# A minibinder against bacteriohemerythrin from Endozoicomonas ascidiicola

Target sequence: MAHRYTEDQPKYADKPLYIVWTDKLCIGVNIIDEQHRGLVCIINTFYHDYEIGASISTLRATLKMLEEYAAIHFETEERILESINYPNLEEHKIKHAELLLKTQQMQNEVQVETDSWKIIPFLKRWWIEHIFEEDRQFEHVFK

Starting binder sequence: SRREEVRRRLRELLEELKRRNPEVYERLMELKKRLRRVFRRNSRFYSEDEIENMLQYFFFFVAIRFGNLPDFDFLVSR

Backbone model:
């Protein structure tokens, strides 16, 4: 097993890969950037708890916190994008709603400890889809 | 200094929320305690200062959203 963690190694999809925050992840709007840091922190907390064998109830509580945090964060982004008349706002809102739905579905699928491995690849895709791909589309508007 | 300004404005918003809606205020303080515990379990990546800053920017929006308070433009200006 490779000890290096990269986003380009899908054959390790069921192993946690801690996200190292760098300034390159910043969009340039302080509230968005700090809320993204918070999202990464919640995801890394799940990865840690999973690695140390935390109970299913602990893992589910962290996933629920991610959903609650993300709902507020998406509303923050949507209000900011609305305030500047971002032309693709409706597409962005649709993708936010899809990601929240996927998060709720994952909570429904994970009921016992043997299900918890399903959350790791979900979180890897969640982070990539939101921070690296979707929010990058509006980064240049603020820079 | 911008961080200090955000902290000061958040304190003002939370004091106003406490006066207007003490039940909402108490629920938000409990949420803040829960979230801080989650952030601290990942402390090998984040200092206490970074954790407090993340909490400030999240709860600033929460206070505006649930307190129906008119301070959103202050946040967008950065």
């Amino acid at each position: 097993m490779a000890h290096r963690y990269t986003e380009d190694q899908p054959k390790y999809a069921d192993k946690p890969l801690y996200i190292v925050w760098t300034d390159k992840l910043c969009i340039g709007v302080n509230i968005i950037d700090e809320q993204h840091r918070g999202l990464v922190c919640i995801i890394n907390t799940f990865y840690h708890d999973y690695e140390i064998g935390a109970s299913i109830s602990t893992l589910r509580a962290t996933l629920k916190m991610l959903e609650e945090y993300a709902a507020i964060h998406f509303e923050t982004e949507e209000r900011i994008l609305e305030s500047i008349n971002y032309p693709n706002l409706e597409e962005h809102k649709i993708k936010h709603a899809e990601l929240l739905l996927k998060t709720q579905q994952m909570q429904n699928e994970v009921q016992v400890e043997t299900d918890s491995w399903k959350i790791i690849p979900f979180l890897k895709r969640w982070w990539i889809e939101h921070i690296f791909e979707e929010d990058r589309q509006f980064e240049h508007v603020f820079k | 200094s911008r961080r200090e300004e955000v902290r000061r404005r958040l304190r003002e918003l939370l004091e106003e929320l406490k006066r207007r809606n003490p039940e909402v205020y108490e629920r938000l303080m409990e949420l803040k305690k829960r979230l801080r515990r989650v952030f601290r379990r990942n402390s090998r990546f984040y200092s206490e200062d970074e954790i407090e800053n993340m909490l400030q920017y999240f709860f600033f929006f929460v206070a505006i959203r649930f307190g129906n308070l008119p301070d959103f433009d202050f946040l967008v200006s950065r």

All structures and binding outcomes described here were predicted by computation, and none came from an experiment.

## 1. p.Arg34Lys and p.Tyr46Gly

Together, p.Arg34Lys and p.Tyr46Gly in the binder produced predicted binding equivalent to that of the running best, the starting design. In binder helix 2, Arg34 had lain against target Met65 and formed a salt bridge with Glu68; lysine kept the charge but lost the bridge and only grazed Met65. Glycine removed the contact between binder loop residue Tyr46 and target Cys41. These interactions appeared dispensable, but the edits were not retained.

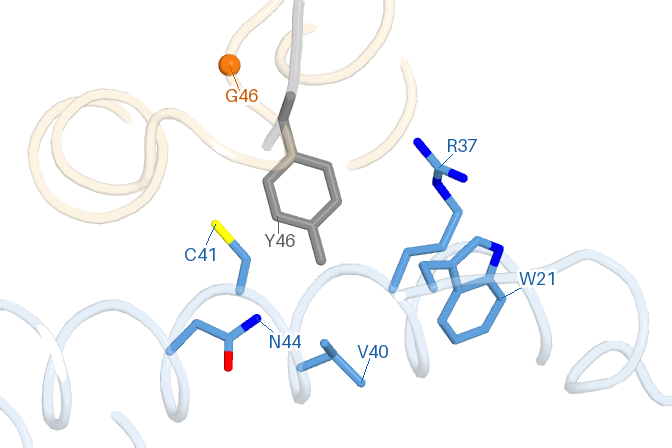
The p.Tyr46Gly edit, with the old side chain in gray, the new residue in orange and target residues, including Trp21, Arg37 and Cys41, in blue. In every panel, a dashed line is a polar contact in that particular model; the description keeps to bonds found in a majority of the models.

## 2. p.Leu35Ala and p.Phe72Val

When p.Leu35Ala and p.Phe72Val were introduced into the running best, predicted binding was greatly weakened. Binder Leu35, in helix 2, had touched target Met65 and Tyr69, whereas alanine reached only Met65. Binder Phe72, in helix 4, had rested against target Arg79 and Ile80, which valine merely brushed. Both edits reduced hydrophobic surface, a plausible cause, although their shares could not be separated.

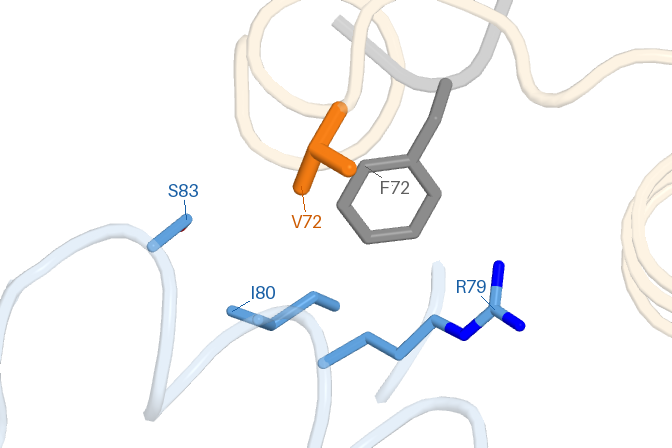
The p.Phe72Val edit beside target Arg79, Ile80 and Ser83.

## 3. p.Phe72Tyr

Carrying p.Phe72Tyr, the binder formed a predicted interaction that matched that of the running best. Tyrosine lost phenylalanine's hold on target Arg79 and Ile80, while binder Leu75 came into contact with Ile80. This tolerance hinted that p.Leu35Ala had mattered in variant 2, though valine and tyrosine need not behave alike. Phe72 was kept.

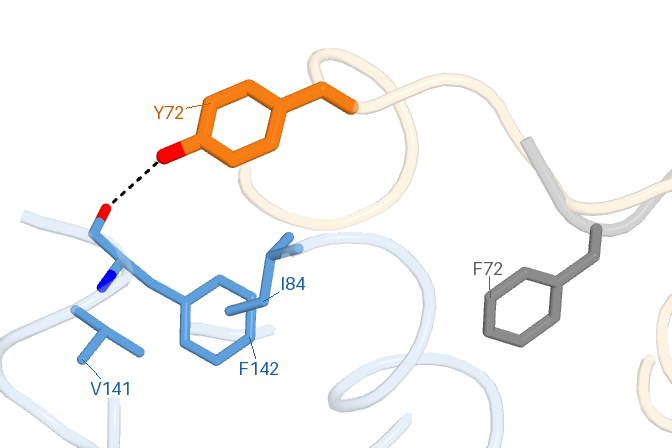
The p.Phe72Tyr edit near target Ile84, Val141 and Phe142, with the old binder superimposed on the new pose.

## 4. p.Val38His and p.Arg44Leu

The p.Val38His and p.Arg44Leu variant's predicted engagement with the target faded sharply. Binder Val38, in helix 2, had fitted against target Ile42 and Thr45, with a backbone hydrogen bond to Thr45. Histidine touched both and reached Thr62, but the hydrogen bond was lost. Binder loop position 44 made no lasting contact as either arginine or leucine. A bulky, polar ring at position 38 was therefore the likelier problem, though it was not tested alone.

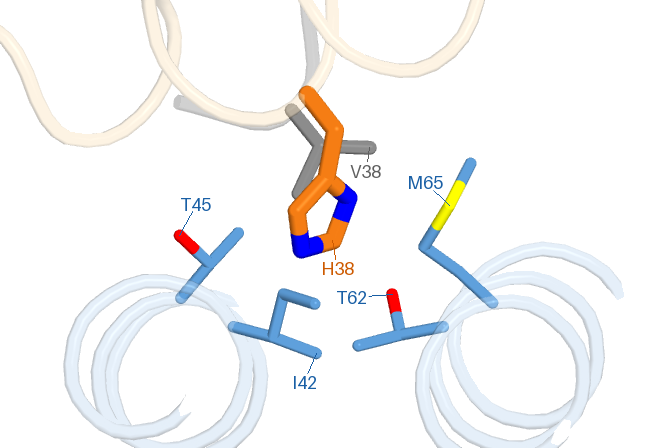
The p.Val38His edit among target Ile42, Thr45, Thr62 and Met65.

## 5. p.Ile64Met

The next edit was p.Ile64Met, and predicted affinity for the target was maintained. Binder Ile64, in helix 3, had only skimmed target Arg79, and methionine found no stable partner. Elsewhere, the hydrogen bond from binder Asn53 to target Glu34 disappeared, and binder Phe39 reached target Tyr69. Position 64 seemed peripheral, and isoleucine stayed.

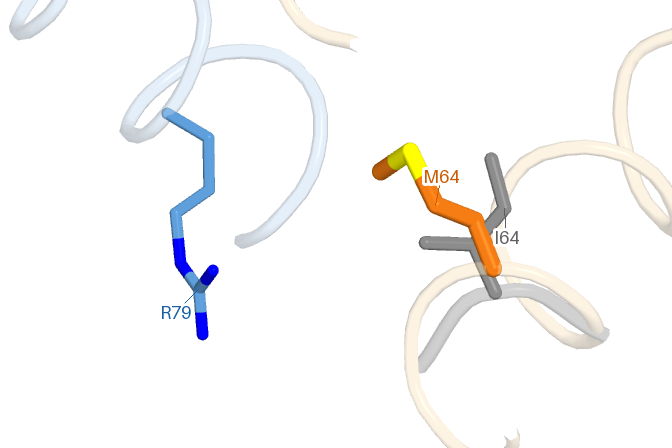
The p.Ile64Met edit near target Arg79.

## 6. p.Val38Ala

Compared with the running best, p.Val38Ala in the binder produced equivalent predicted binding. Alanine gave up valine's side-chain contacts with target Ile42 and Thr45 and touched Met65 instead, while preserving the backbone hydrogen bond to Thr45. Taken with variant 4, this suggested that a close backbone approach mattered more here than side-chain bulk. The edit was not carried forward.

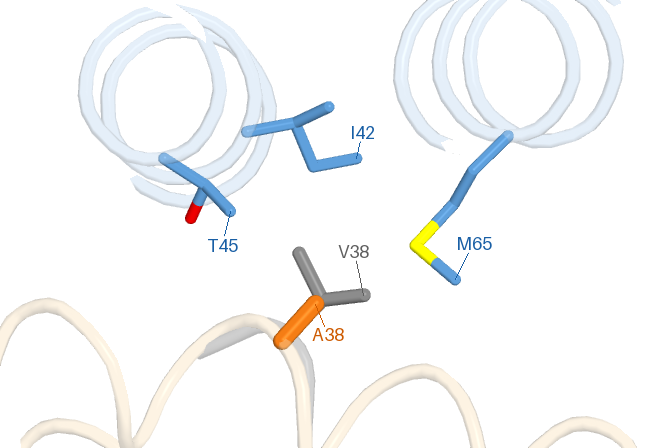
The p.Val38Ala edit with target Ile42, Thr45 and Met65.

## 7. p.Asn42Gly

When p.Asn42Gly was introduced into the running best, predicted binding was improved. Binder Asn42, at the end of helix 2, had hydrogen-bonded to the backbone of target Cys41 and pressed against Cys41, Asn44 and Thr45. Glycine exchanged these contacts for a backbone hydrogen bond to Thr45. Binder Phe39 also reached target Tyr69, and binder Arg78 gained a backbone hydrogen bond with target Asn30.

Removing the side chain may have let the helix settle more comfortably against the target. This variant became the running best.

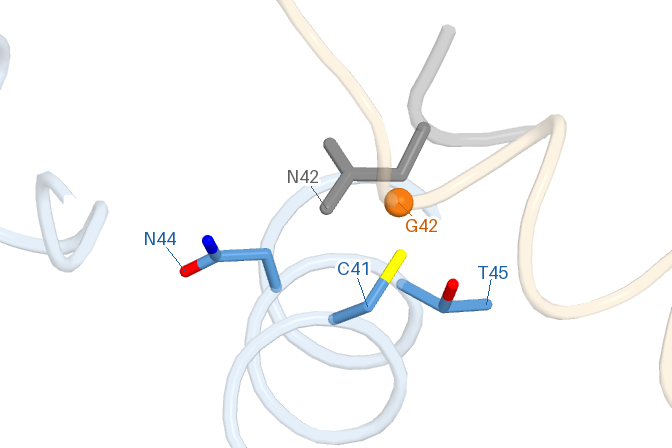
The p.Asn42Gly edit facing target Cys41, Asn44 and Thr45.

## 8. p.Pro70Arg

Carrying p.Pro70Arg, the binder was predicted to interact about as strongly as the running best. Neither proline nor arginine at this binder loop position held any contact with the target, so the added charge and flexibility apparently had little to act on. Pro70 remained.

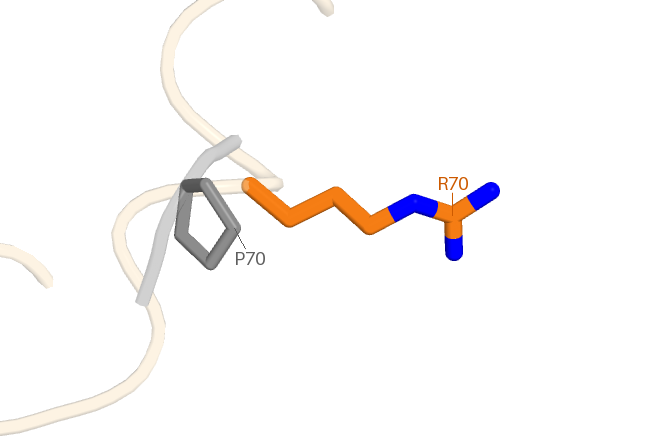
The p.Pro70Arg edit, with no target residue close enough to be drawn.

## 9. p.Ser43Arg and p.Phe45Tyr

With p.Ser43Arg and p.Phe45Tyr, the variant's predicted engagement remained steady. Both positions lay in the binder loop after helix 2. Arginine lost serine's faint contact with target Cys41. Tyrosine settled against target Tyr18, which Phe45 did not consistently reach in the running best, and binder Met54 gained contacts with target Gly38 and Cys41. These additions brought no evident advantage, and neither edit was kept.

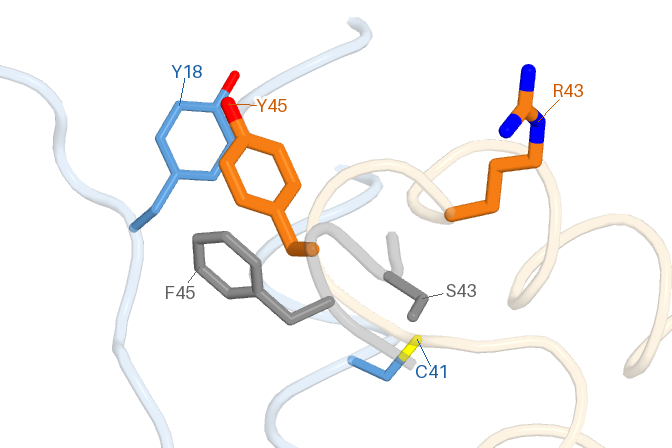
The p.Phe45Tyr and p.Ser43Arg edits near target Tyr18 and Cys41.

## 10. p.Asn53Arg

The binder next received p.Asn53Arg, and predicted affinity was maintained. In helix 3, Asn53 had hydrogen-bonded to target Glu34. Arginine lay along Glu34 and formed a salt bridge with it, but also brought positive charge close to target Arg37. Attraction and repulsion may have cancelled on this surface of mixed charge. Asparagine was retained.

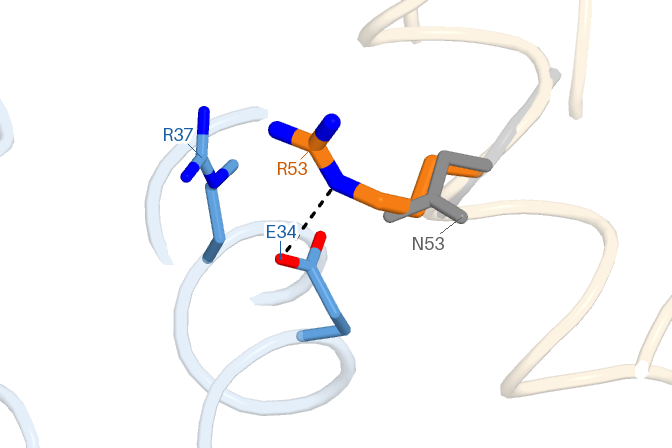
The p.Asn53Arg edit with target Glu34 and Arg37.

## 11. p.Arg44Gly and p.Phe45Tyr

Relative to the running best, p.Arg44Gly and p.Phe45Tyr produced equivalent predicted binding. Binder Arg44, which in the running best leaned on target Tyr18, lost that contact on becoming glycine. Unlike in variant 9, binder Tyr45 found no lasting partner. The loop's contact with Tyr18 thus seemed optional in this background, and the running best stood.

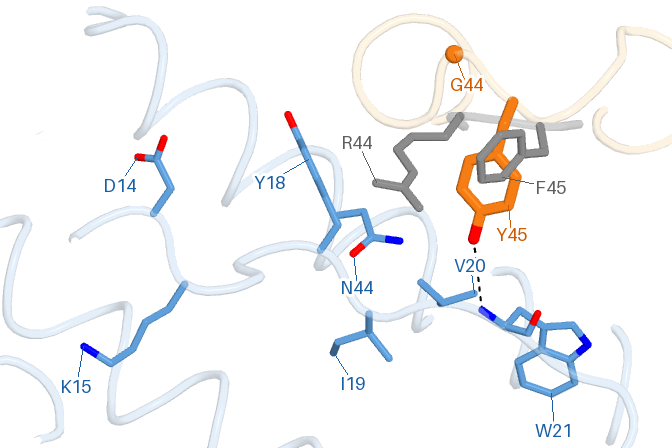
The p.Arg44Gly and p.Phe45Tyr edits near target residues including Tyr18, Trp21 and Asn44.

## 12. p.Ser43Arg

When p.Ser43Arg was introduced alone, predicted binding was left essentially unchanged. The light touch on target Cys41 vanished again, and binder Met54 again met target Gly38 and Cys41. That shift therefore did not require the tyrosine of variant 9, and again brought no net benefit. Ser43 stayed.

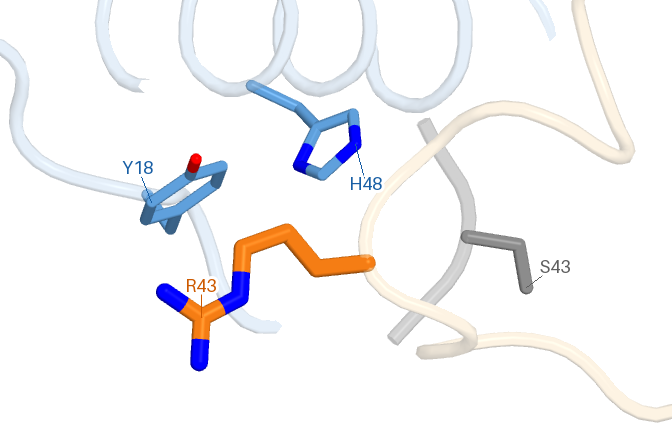
The p.Ser43Arg edit near target Tyr18 and His48, with the old binder superimposed on the new pose.

## 13. p.Phe39Val and p.Gly42Tyr

Carrying p.Phe39Val and p.Gly42Tyr, the binder formed a far weaker predicted interaction than the running best. Binder Phe39, in helix 2, had covered target Gly38, Cys41, Ile42 and Tyr69, while binder Gly42 had hydrogen-bonded through its backbone to target Thr45. The variant could not be placed reliably on the target, so its contacts were unknown. Shrinking a broad hydrophobic anchor or forcing a ring into a close approach could each have been responsible.

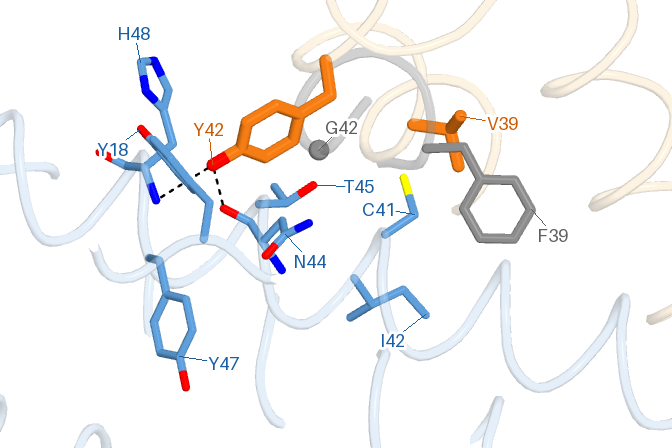
The p.Gly42Tyr and p.Phe39Val edits with target residues including Cys41, Ile42 and Thr45.

## 14. p.Arg44Gly

The p.Arg44Gly variant's predicted engagement with the target held steady. The contact between binder Arg44 and target Tyr18 was lost, with no other contact changing. This supported the reading of variant 11, that the long side chain contributed little here. The edit was not adopted.

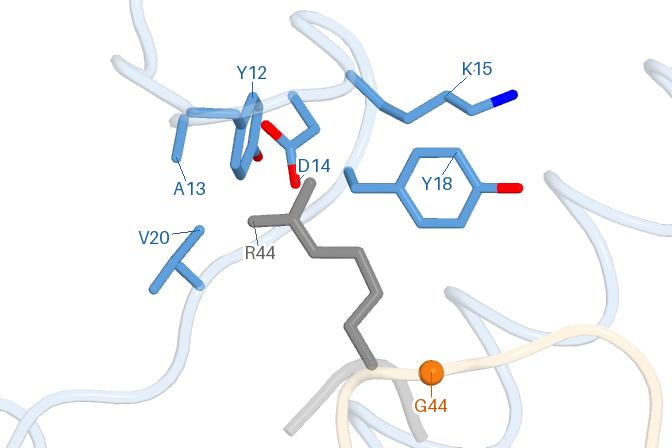
The p.Arg44Gly edit near target residues including Asp14, Lys15 and Tyr18.

## 15. p.Arg2Gln and p.Phe45Tyr

The next pair was p.Arg2Gln and p.Phe45Tyr, and predicted affinity improved. In binder helix 1, Arg2 had only grazed target Asn30; glutamine lay against it and formed a hydrogen bond, as suits two amides that can each donate and accept. Binder Tyr45 met target Tyr18. Binder Arg44 gained a backbone hydrogen bond with Tyr18 and binder Arg41 reached target His48, while the bond from binder Arg78 to Asn30 was lost.

Because p.Phe45Tyr had brought no gain in variants 9 and 11, glutamine was a plausible contributor, but it was never isolated. Both edits passed into the new running best.

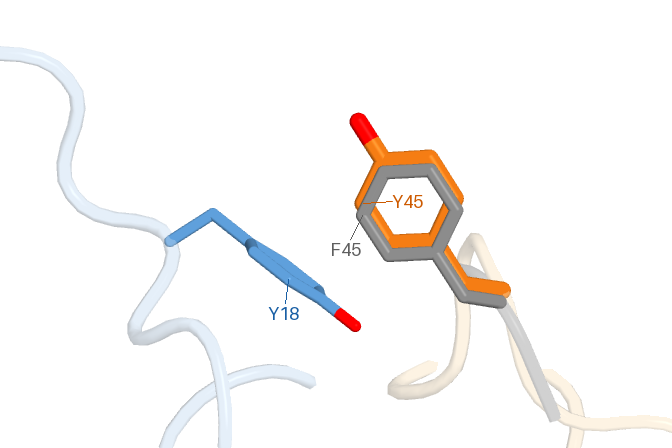
The p.Phe45Tyr edit beside target Tyr18.

## 16. p.Ser43Arg and p.Phe58Val

Set against the running best, p.Ser43Arg and p.Phe58Val produced looser predicted binding. Arginine lost serine's marginal contacts with target Tyr18 and Cys41. At binder position 58, in helix 3, valine still touched target Tyr69 and Ile72, but offered less surface than phenylalanine. Binder Arg41 also left target His48, and binder Arg44 lost its backbone bond to Tyr18. Since p.Ser43Arg had been neutral in the earlier background, poorer hydrophobic filling at position 58 was the likelier cause.

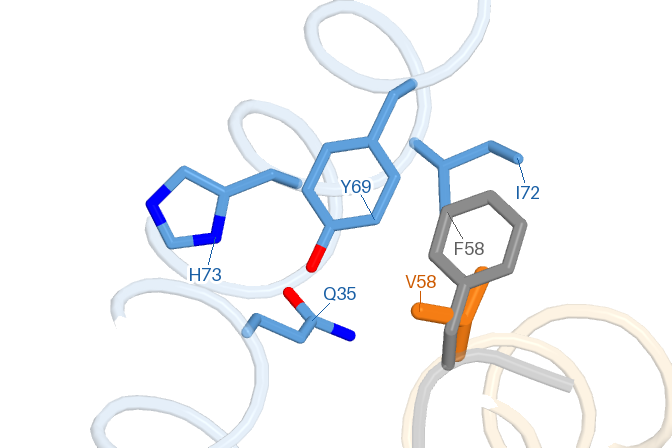
The p.Phe58Val edit among target Gln35, Tyr69, Ile72 and His73.

## 17. p.Gly42Ala and p.Pro70Arg

When p.Gly42Ala and p.Pro70Arg were introduced into the running best, predicted binding was left essentially unchanged. Binder Ala42 touched target Asn44 and Thr45 in place of glycine's backbone hydrogen bond, while binder position 70 again stayed clear of the target. Binder Tyr46 gained a hydrogen bond to target Asn44, and binder Phe39 withdrew from target Tyr69. There seemed to be room for a methyl group at position 42, but neither edit was kept.

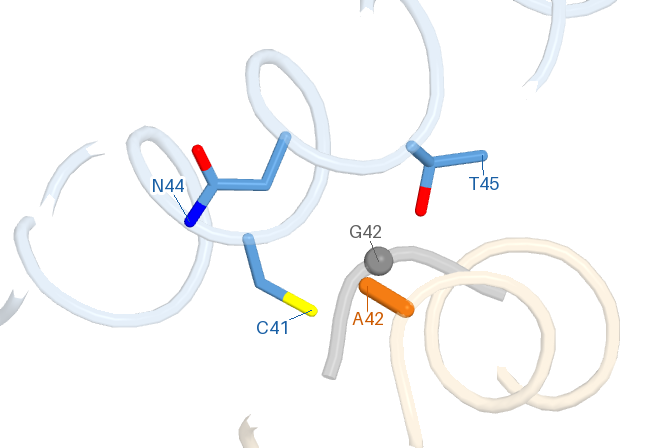
The p.Gly42Ala edit facing target Cys41, Asn44 and Thr45.

## 18. p.Gly42Ala and p.Phe58Val

Carrying p.Gly42Ala and p.Phe58Val, the binder was predicted to interact much more weakly than the running best. Binder Ala42 touched target Thr45 without the hydrogen bond, and binder Val58 retained target Tyr69 and Ile72 as neighbours. Binder Arg41 lost target His48, and binder Arg44 left target Tyr18 altogether. The edit shared with variant 16 again implicated the missing ring at position 58, although the contacts did not clearly explain why this loss was larger.

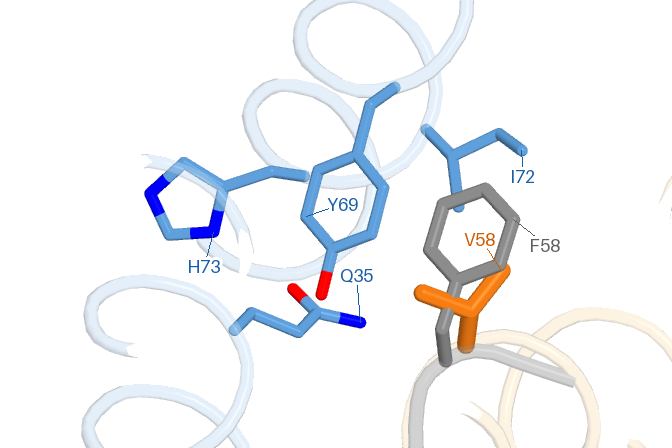
The p.Phe58Val edit with target Gln35, Tyr69, Ile72 and His73.

## 19. p.Gly42Ala

The p.Gly42Ala variant's predicted engagement remained steady. Alanine again replaced the backbone hydrogen bond to target Thr45 with a simple contact, so smallness, more than that bond, seemed to be what position 42 needed. Binder Arg41 lost target His48 and binder Arg44 lost its bond to target Tyr18, as in both p.Phe58Val variants, yet without evident cost. This pointed to p.Phe58Val as the damaging edit in variant 18. Glycine was retained.

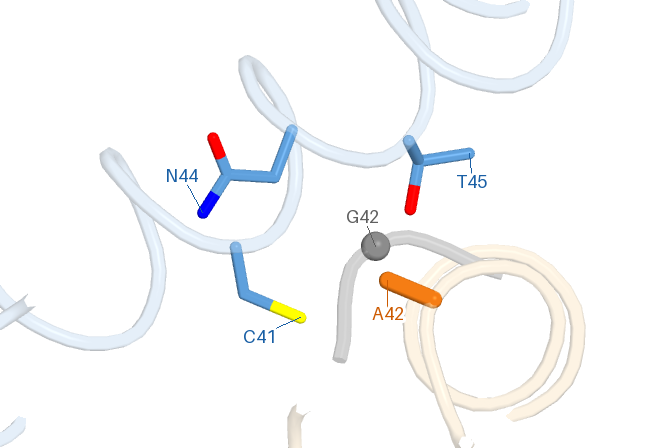
The p.Gly42Ala edit beside target Cys41, Asn44 and Thr45.

## The best design and what the target favored

The best design was variant 15, carrying p.Arg2Gln, p.Asn42Gly and p.Phe45Tyr. Its interface was modelled with confidence, and its predicted binding was far better than that of the starting design.

Final binder sequence: SQREEVRRRLRELLEELKRRNPEVYERLMELKKRLRRVFRRGSRYYSEDEIENMLQYFFFFVAIRFGNLPDFDFLVSR

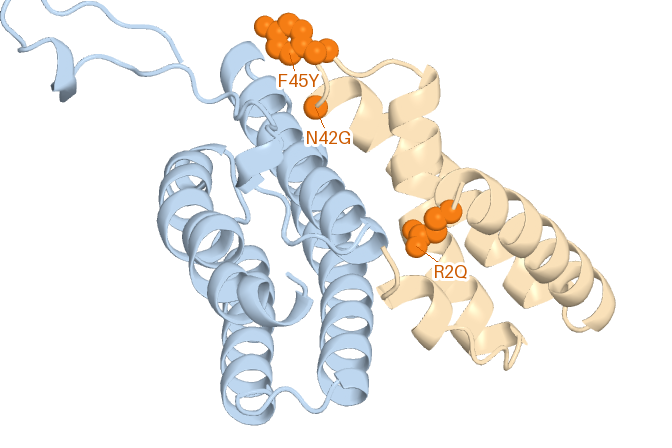
The final complex, with the target in pale blue, the binder in pale orange and the side chains that differ from the start as orange spheres.

The predictions favored large hydrophobic side chains on binder helices 2 and 3, facing target Ile42, Met65, Tyr69 and Ile72. The evidence was strongest for Phe58; Leu35 and Phe39 also appeared important, though each was changed only alongside another edit. Where helix 2 passed target Thr45, small residues were preferred: valine or alanine at binder position 38, and glycine or alanine at 42.

Around this core, the predictions favored the pairing of binder Gln2 at target Asn30 with binder Tyr45 at target Tyr18. Salt bridges from binder Arg41, Glu50 and Arg65 to target Asp49, Arg37 and Glu75, respectively, were present in both the starting and final models but went untested. Binder positions 43, 44, 53, 64 and 70 tolerated substitution, and added arginines brought no predicted gain. The changes to avoid, on these predictions, were trimming the hydrophobic anchors and placing bulky residues at binder positions 38 and 42.